Mutating a helical minibinder against guanylate kinase

A phenylalanine on a loop of guanylate kinase from Cereibacter sphaeroides offered an aromatic ring for a binder to gather around. The site also included a target helix and the polar loop leading into it, and the binder was a helical protein of 74 residues. None of these designs was made or assayed, so every structure and binding effect described here is a prediction.

Target sequence: MARRGLLLILSSPSGAGKSTLSKRLTAWDPSIRFSVSATTRAPRPGEVDGRDYYFRTRDEFIAAVEAGEMLEHAEVFGNFYGSPKAPVEKALEQGHDTLFDIDWQGGQQIRNSSLGRDVVSIFVLPPSIGELDRRLRSRAQDSEEVIATRMARSKDEISHWAEYDYVLVNRDLDLAEEQLKMILSAERLRRDRQPDLMDFVRGLNGEFETR

Starting binder: RISADEVIDKLMRLYHYFDNGDSDLDELNRAAREIFSALGEFLAQYGIELSKAELAEIFASPRLASAVIERLRQ

Here is the predicted structure of the unmutated complex.
């Protein structure tokens, strides 16, 4: 209640531990929630509106973009995908952090959005490309085609490393997890995320007057 | 001869398995092999020949793959 939330962008090359680190972070603080994307594709069996996606018509999505109601969006093979602003603003006001699983292009859009001040961005690097390759191959059954795809995606993501507020090298997953928690805990304490501090200090000053 | 829609279907299947941590490895490997072949064949119809590494760079980015395929089929 005493703080504004933040937008957490956590990115890494494929195989550098992002999925595991995200799961550990949300287990550590269950109030952290993934942003639910909006899409114009039809729901698949078992998908629930408002949980898996906000399913929208094409016209609804375009109207939302034109109204500035998408923090980021993209069109992929005729379907729109994007991150709705309103649920994230609500979380921020409630003092809850929102975790974004987006590519570097989506990250650029969010950082340039009206909520860009609330962004904390973290990139997780492998300790070397050789170690990244070893980790990818340790699954034993990935084809050379899958490995080549993961390496190409990793190269693209790594080329944008300097756009992030924090950059970690994942030599040890437990240490990387602790570093993530330290960053988030420190960012939560920033003065500008604590809107009640002004009134709290006024109260302290008032105590001096009654001594 | 392979259509843009066939390539898109194979790409969407690959992306479904690739970005989902619960993917069936056999299905992921099959989808990847199919798209290397399909995208290579599709681009060849336009006189474009790319290495396996170059093909991987295109479809590793859904945004790039979408832009390339949509531009070519116009």
């Amino acid at each position: 209640m005493a703080r504004r939330g933040l937008l957490l962008i956590l990115s890494s090359p494929s195989g550098a531990g992002k999925s595991t680190l995200s799961k550990r972070l949300t287990a550590w603080d269950p109030s952290i929630r993934f942003s639910v994307s909006a899409t114009t594709r039809a729901p698949r069996p078992g998908e629930v509106d408002g949980r898996d996606y906000y399913f929208r018509t094409r016209d609804e999505f375009i109207a939302a973009v034109e109204a500035g109601e998408m923090l980021e969006h993209a069109e992929v093979f005729g379907n729109f995908y994007g991150s709705p602003k309103a649920p994230v603003e609500k979380a921020l006001e409630q003092g809850h952090d929102t975790l974004f699983d987006i590519d570097w292009q989506g990250g650029q859009q969010i950082r340039n959005s009206s909520l860009g001040r609330d962004v904390v961005s973290i990139f997780v690097l492998p300790p070397s490309i050789g170690e990244l390759d070893r980790r990818l191959r340790s699954r034993a059954q990935d084809s050379e085609e899958v490995i080549a795809t993961r390496m190409a995606r990793s190269k693209d993501e790594i080329s944008h490393w300097a756009e992030y507020d924090y950059v970690l090298v994942n030599r040890d997953l437990d240490l990387a997890e602790e570093q993530l928690k330290m960053i988030l805990s420190a960012e939560r304490l920033r003065r500008d995320r604590q809107p009640d501090l002004m009134d709290f200090v006024r109260g302290l000053n008032g105590e001096f007057e009654t001594r | 001869r392979i259509s843009a829609d066939e390539v898109i279907d194979k790409l969407m299947r690959l992306y479904h398995y690739f970005d989902n941590g619960d993917s069936d490895l056999d299905e992921l490997n099959r989808a990847a092999r199919e798209i290397f072949s399909a995208l290579g064949e599709f681009l060849a119809q336009y006189g474009i020949e790319l290495s396996k590494a170059e093909l991987a760079e295109i479809f590793a980015s859904p945004r790039l793959a979408s832009a390339v395929i949509e531009r070519l089929r116009q």

Binder helices 1 and 4 surrounded the phenylalanine, target Phe77, while helices 2 and 3 lay along the target from Gln141 to Lys155. Each design carried one mutation and was compared with the parent sequence, the best design up to that point.

N29D changed binder Asn29 in helix 2, which lay against target Asp142 and hydrogen-bonded to Ser143 and the backbone of Gln141 and Ser143. The design ranked far lower, and the model could not place it reliably. Aspartate cannot donate hydrogen bonds as the amide did, and its charge may have repelled target Asp142.

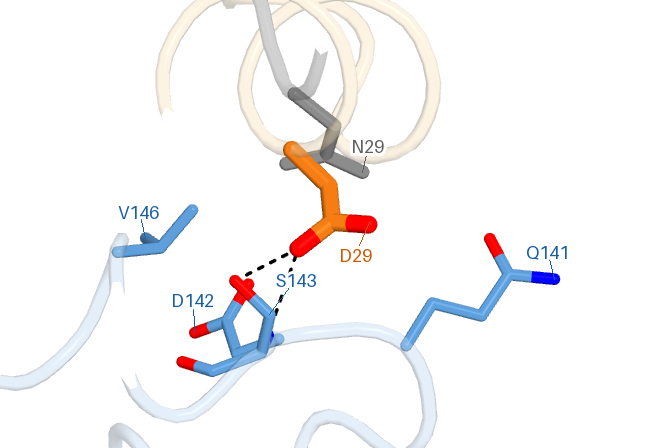
N29D beside target Gln141, Asp142 and Ser143, with the old side chain in gray, the new one in orange and target residues in blue. Here and below, any dashes link polar atoms that lie close in one sampled model; the text goes by what most predictions agree on, which may be fewer bonds.

N29H put an imidazole ring in place of the same loop-binding amide. Predicted binding was reduced, again without a dependable structure, so Asn29 stayed. Histidine can donate a hydrogen bond, which suggested that the size and geometry of asparagine also mattered.

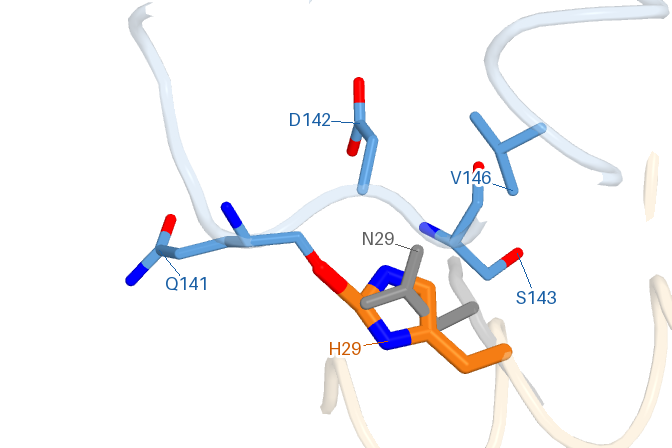
N29H beside target Gln141, Asp142 and Ser143.

G21E added a side chain at binder Gly21, a loop residue with no consistent target contact. The design ranked higher and became the parent sequence. Glu21 formed a hydrogen bond to target Ser19 and a salt bridge with target Lys23, so it probably helped by extending the interface to a polar patch beyond the reach of glycine.

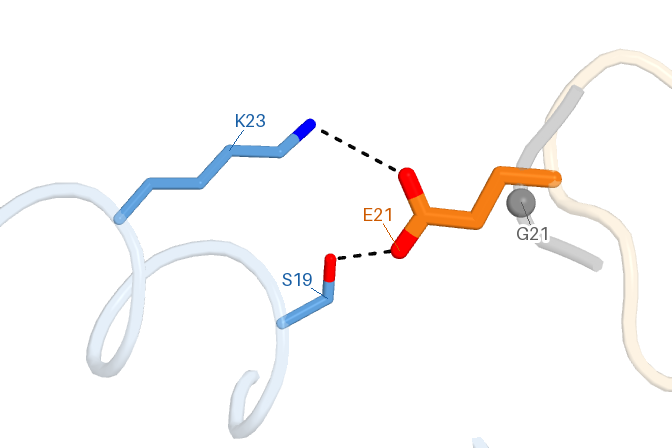
G21E with target Ser19 and Lys23.

Y15M replaced binder Tyr15 in helix 1, which only grazed target Phe77 and Arg153. The mutation was predicted to weaken binding greatly, and no trustworthy complex emerged. Such light contacts did not explain so large a loss.

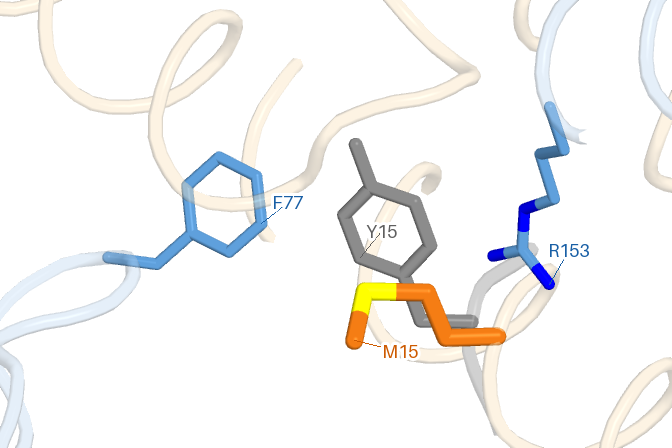
Y15M with target Phe77 and Arg153.

L25P altered binder Leu25, which rested against target Gln141 from the beginning of helix 2. Predicted binding was improved, and the mutation was carried forward. Pro25 touched the same glutamine, so no new partner accounted for the gain. Proline is often accepted in the first turn of a helix, and it may have steadied the backbone there.

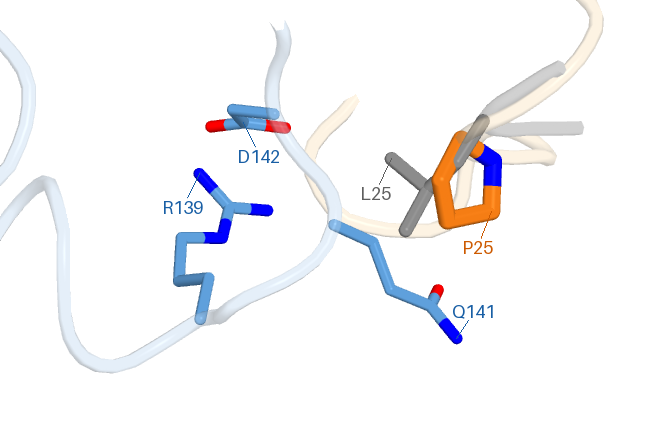
L25P near target Arg139, Gln141 and Asp142.

Y15H exchanged binder Tyr15, at the fringe of target Phe77 and Arg153, for a smaller, more polar ring. By the model, this design was far less likely to bind, and its position on the target was uncertain. Since neither methionine nor histidine could stand in, the large tyrosine ring may have supported the shape of the binding face.

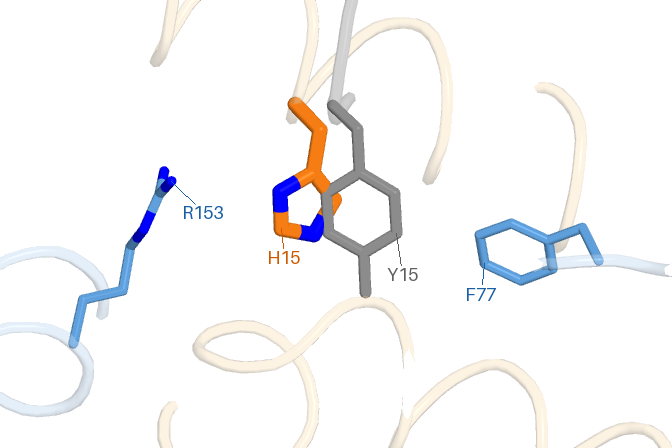
Y15H with target Phe77 and Arg153.

E57L removed the charge of binder Glu57 in helix 3, which formed a salt bridge with target Lys155. The design ranked far worse. Leu57 lay against target Ala152, but the salt bridge was gone, and binder Arg33 lost contact with target Glu145. A nonpolar contact was apparently a poor exchange for a charge pair here.

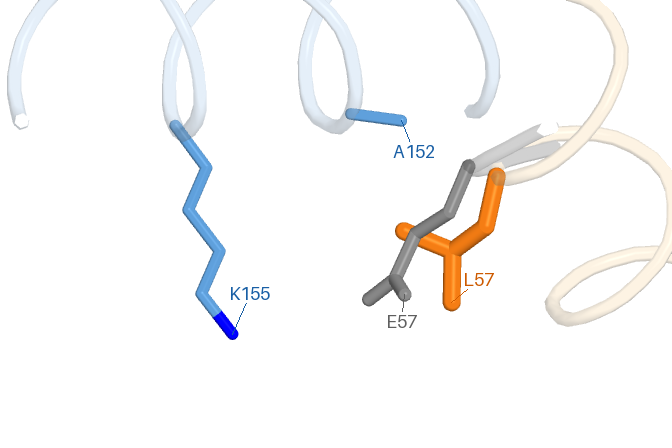
E57L with target Ala152 and Lys155.

L28F enlarged binder Leu28 in helix 2, which sat against target Val146. Predicted binding was sharply reduced. Phe28 still met the valine, and binder Tyr15, Tyr17 and Phe18 gained contacts, but binder Asn29 lost a hydrogen bond and its packing with target Ser143, and binder Arg33 parted from target Glu145. The ring may have shifted helix 2 enough to spoil the fit of the asparagine.

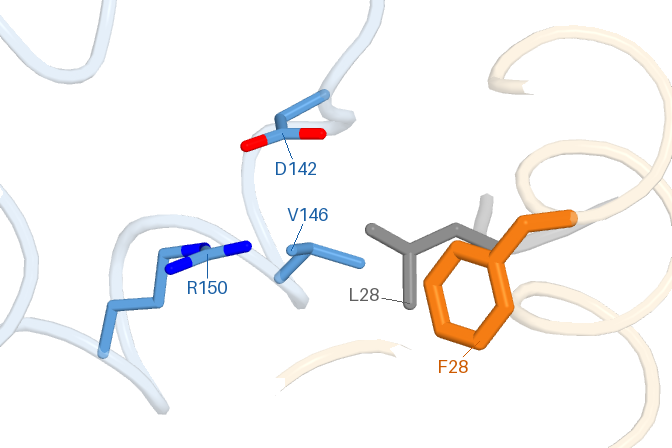
L28F among target Asp142, Val146 and Arg150.

F59L shrank binder Phe59 in helix 3, which leaned on target Thr149. The design ranked better and became the parent sequence. Leu59 hardly reached the threonine, but binder Tyr15 settled against target Phe77, and binder Phe18 gained contact with target Val146 and a backbone hydrogen bond to target Arg150. Binder Met12 and Arg33 lost contacts, and Glu57 lost its salt bridge, so that bridge alone probably did not explain E57L. The smaller side chain may have let the binder seat more favorably overall.

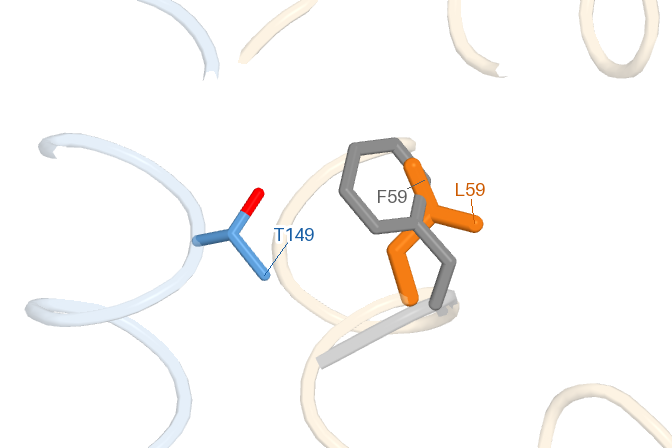
F59L beside target Thr149.

L28H placed a polar ring where binder Leu28 met target Val146. The design ranked far lower. His28 kept that contact and hydrogen-bonded to target Asp142, and salt bridges appeared elsewhere. However, binder Phe18 lost its hydrogen bond to target Arg150, and both it and binder Asp19 lost their interactions with target Arg153. As with phenylalanine, a ring here seemed to disturb neighboring interactions worth more than those it added.

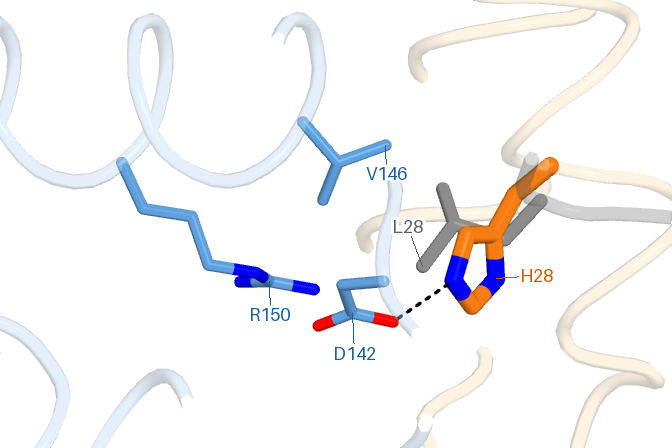
L28H among target Asp142, Val146 and Arg150.

A65M lengthened binder Ala65 in helix 4, which touched target Phe77. The mutation was predicted to weaken binding. Met65 still touched the ring and binder Met12 returned to it, while binder Phe18 left target Val146. Extra bulk on one side of the interface may have loosened the other.

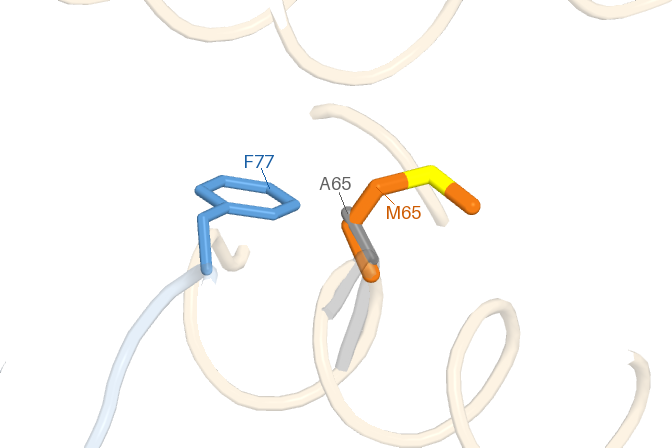
A65M beside target Phe77.

A60L changed binder Ala60 in helix 3, which nestled against target Ala152 and Arg153 and hydrogen-bonded to that arginine through its backbone. The design ranked far worse and gave no reliable binding arrangement. The two helices probably approached too closely to admit leucine.

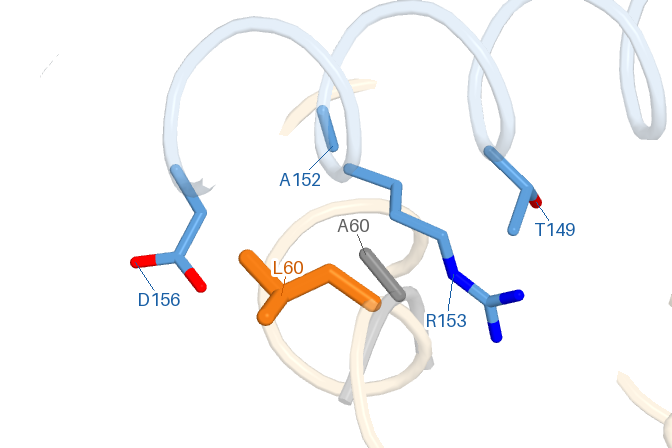
A60L among target Thr149, Ala152, Arg153 and Asp156.

R63S shortened binder Arg63 in helix 4, which formed a salt bridge with target Asp103 and ran alongside target Gln105. Predicted binding was reduced. Ser63 only brushed the glutamine, and binder Ser66 lost contact with target Val76. Serine presumably lacked both the reach and the charge to engage the aspartate.

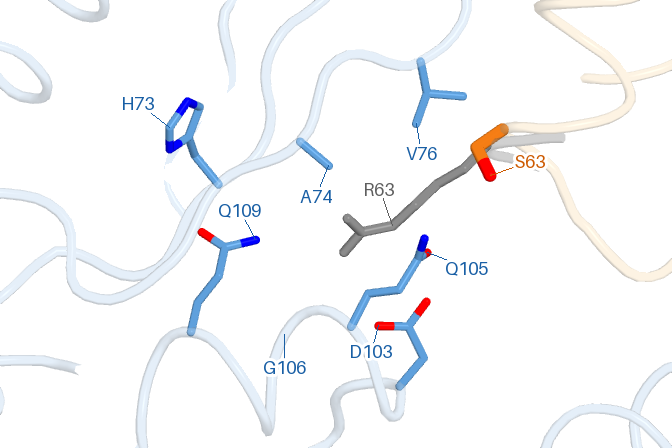
R63S with target Val76, Asp103, Gln105 and their neighbors.

L11A trimmed binder Leu11 in helix 1, part of the nonpolar lining around target Phe77. The mutation was predicted to strengthen binding and was kept. Ala11 still touched the ring, binder Met12 and Ile69 closed onto it as Tyr15 and Ala65 withdrew, and binder Pro62 gained contact with target Val76. Removing bulk may have let the target loop settle more comfortably between helices 1 and 4.

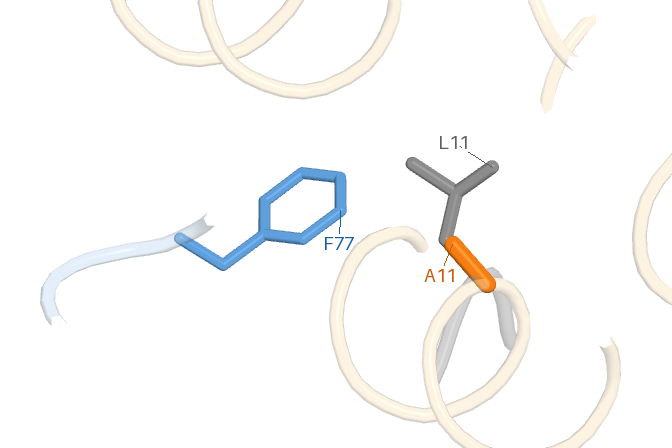
L11A beside target Phe77.

L59K introduced a charge at binder Leu59, which made only glancing contact with target Thr149. By the model, the design was much less likely to bind, and its placement was unresolved. Both phenylalanine and leucine had been accommodated, so the position was probably sheltered from water, making a charge costly.

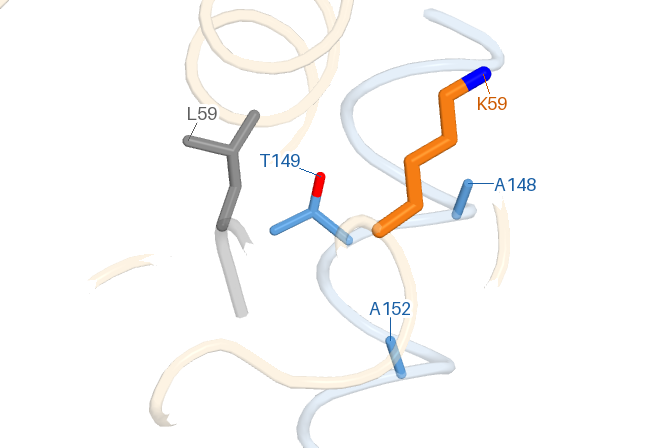
L59K laid onto the pose of the parent sequence, near target Ala148, Thr149 and Ala152.

The best design overall was L11A/G21E/L25P/F59L. It ranked far higher than the starting binder, and its interface was predicted with confidence.

Final binder: RISADEVIDKAMRLYHYFDNEDSDPDELNRAAREIFSALGEFLAQYGIELSKAELAEILASPRLASAVIERLRQ

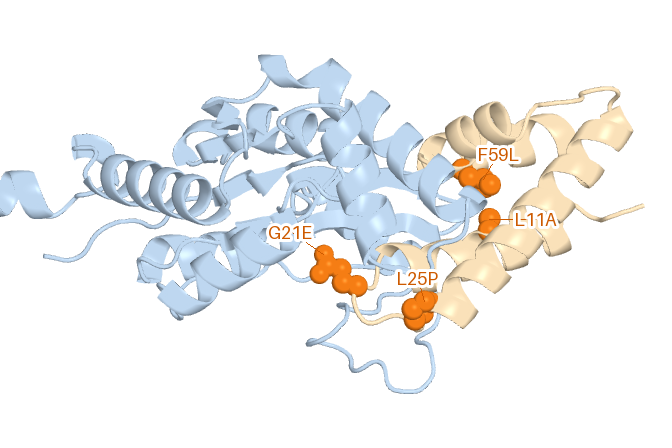
The whole final complex, with the target in pale blue, the binder in pale orange and the side chains that differ from the start as orange spheres.

The predictions favored a nonpolar pocket with room for target Phe77, lined by binder Ile8, Ala11, Met12 and Ile69, with Ser66 hydrogen-bonding to the target backbone. Alanine was preferred over the larger residues compared at binder positions 11 and 65. Along the target helix and its preceding loop, the favored binder kept the packing of Phe18 and had leucine at 28, asparagine at 29, leucine at 59 and a small alanine at 60. Tyrosine at 15 and proline at 25 were also preferred, perhaps for the shape of the binder itself.

Around this core, the predictions favored binder Glu21 facing target Ser19 and Lys23, binder Arg63 reaching target Asp103, and glutamate over leucine at binder position 57. They argued against rings at 28, bulk at 60 or 65, lysine at 59, and replacing Tyr15 or Asn29 with the alternatives tried. Added contacts did not ensure better predicted binding when they came at the expense of the interactions made by binder Asn29 or Phe18.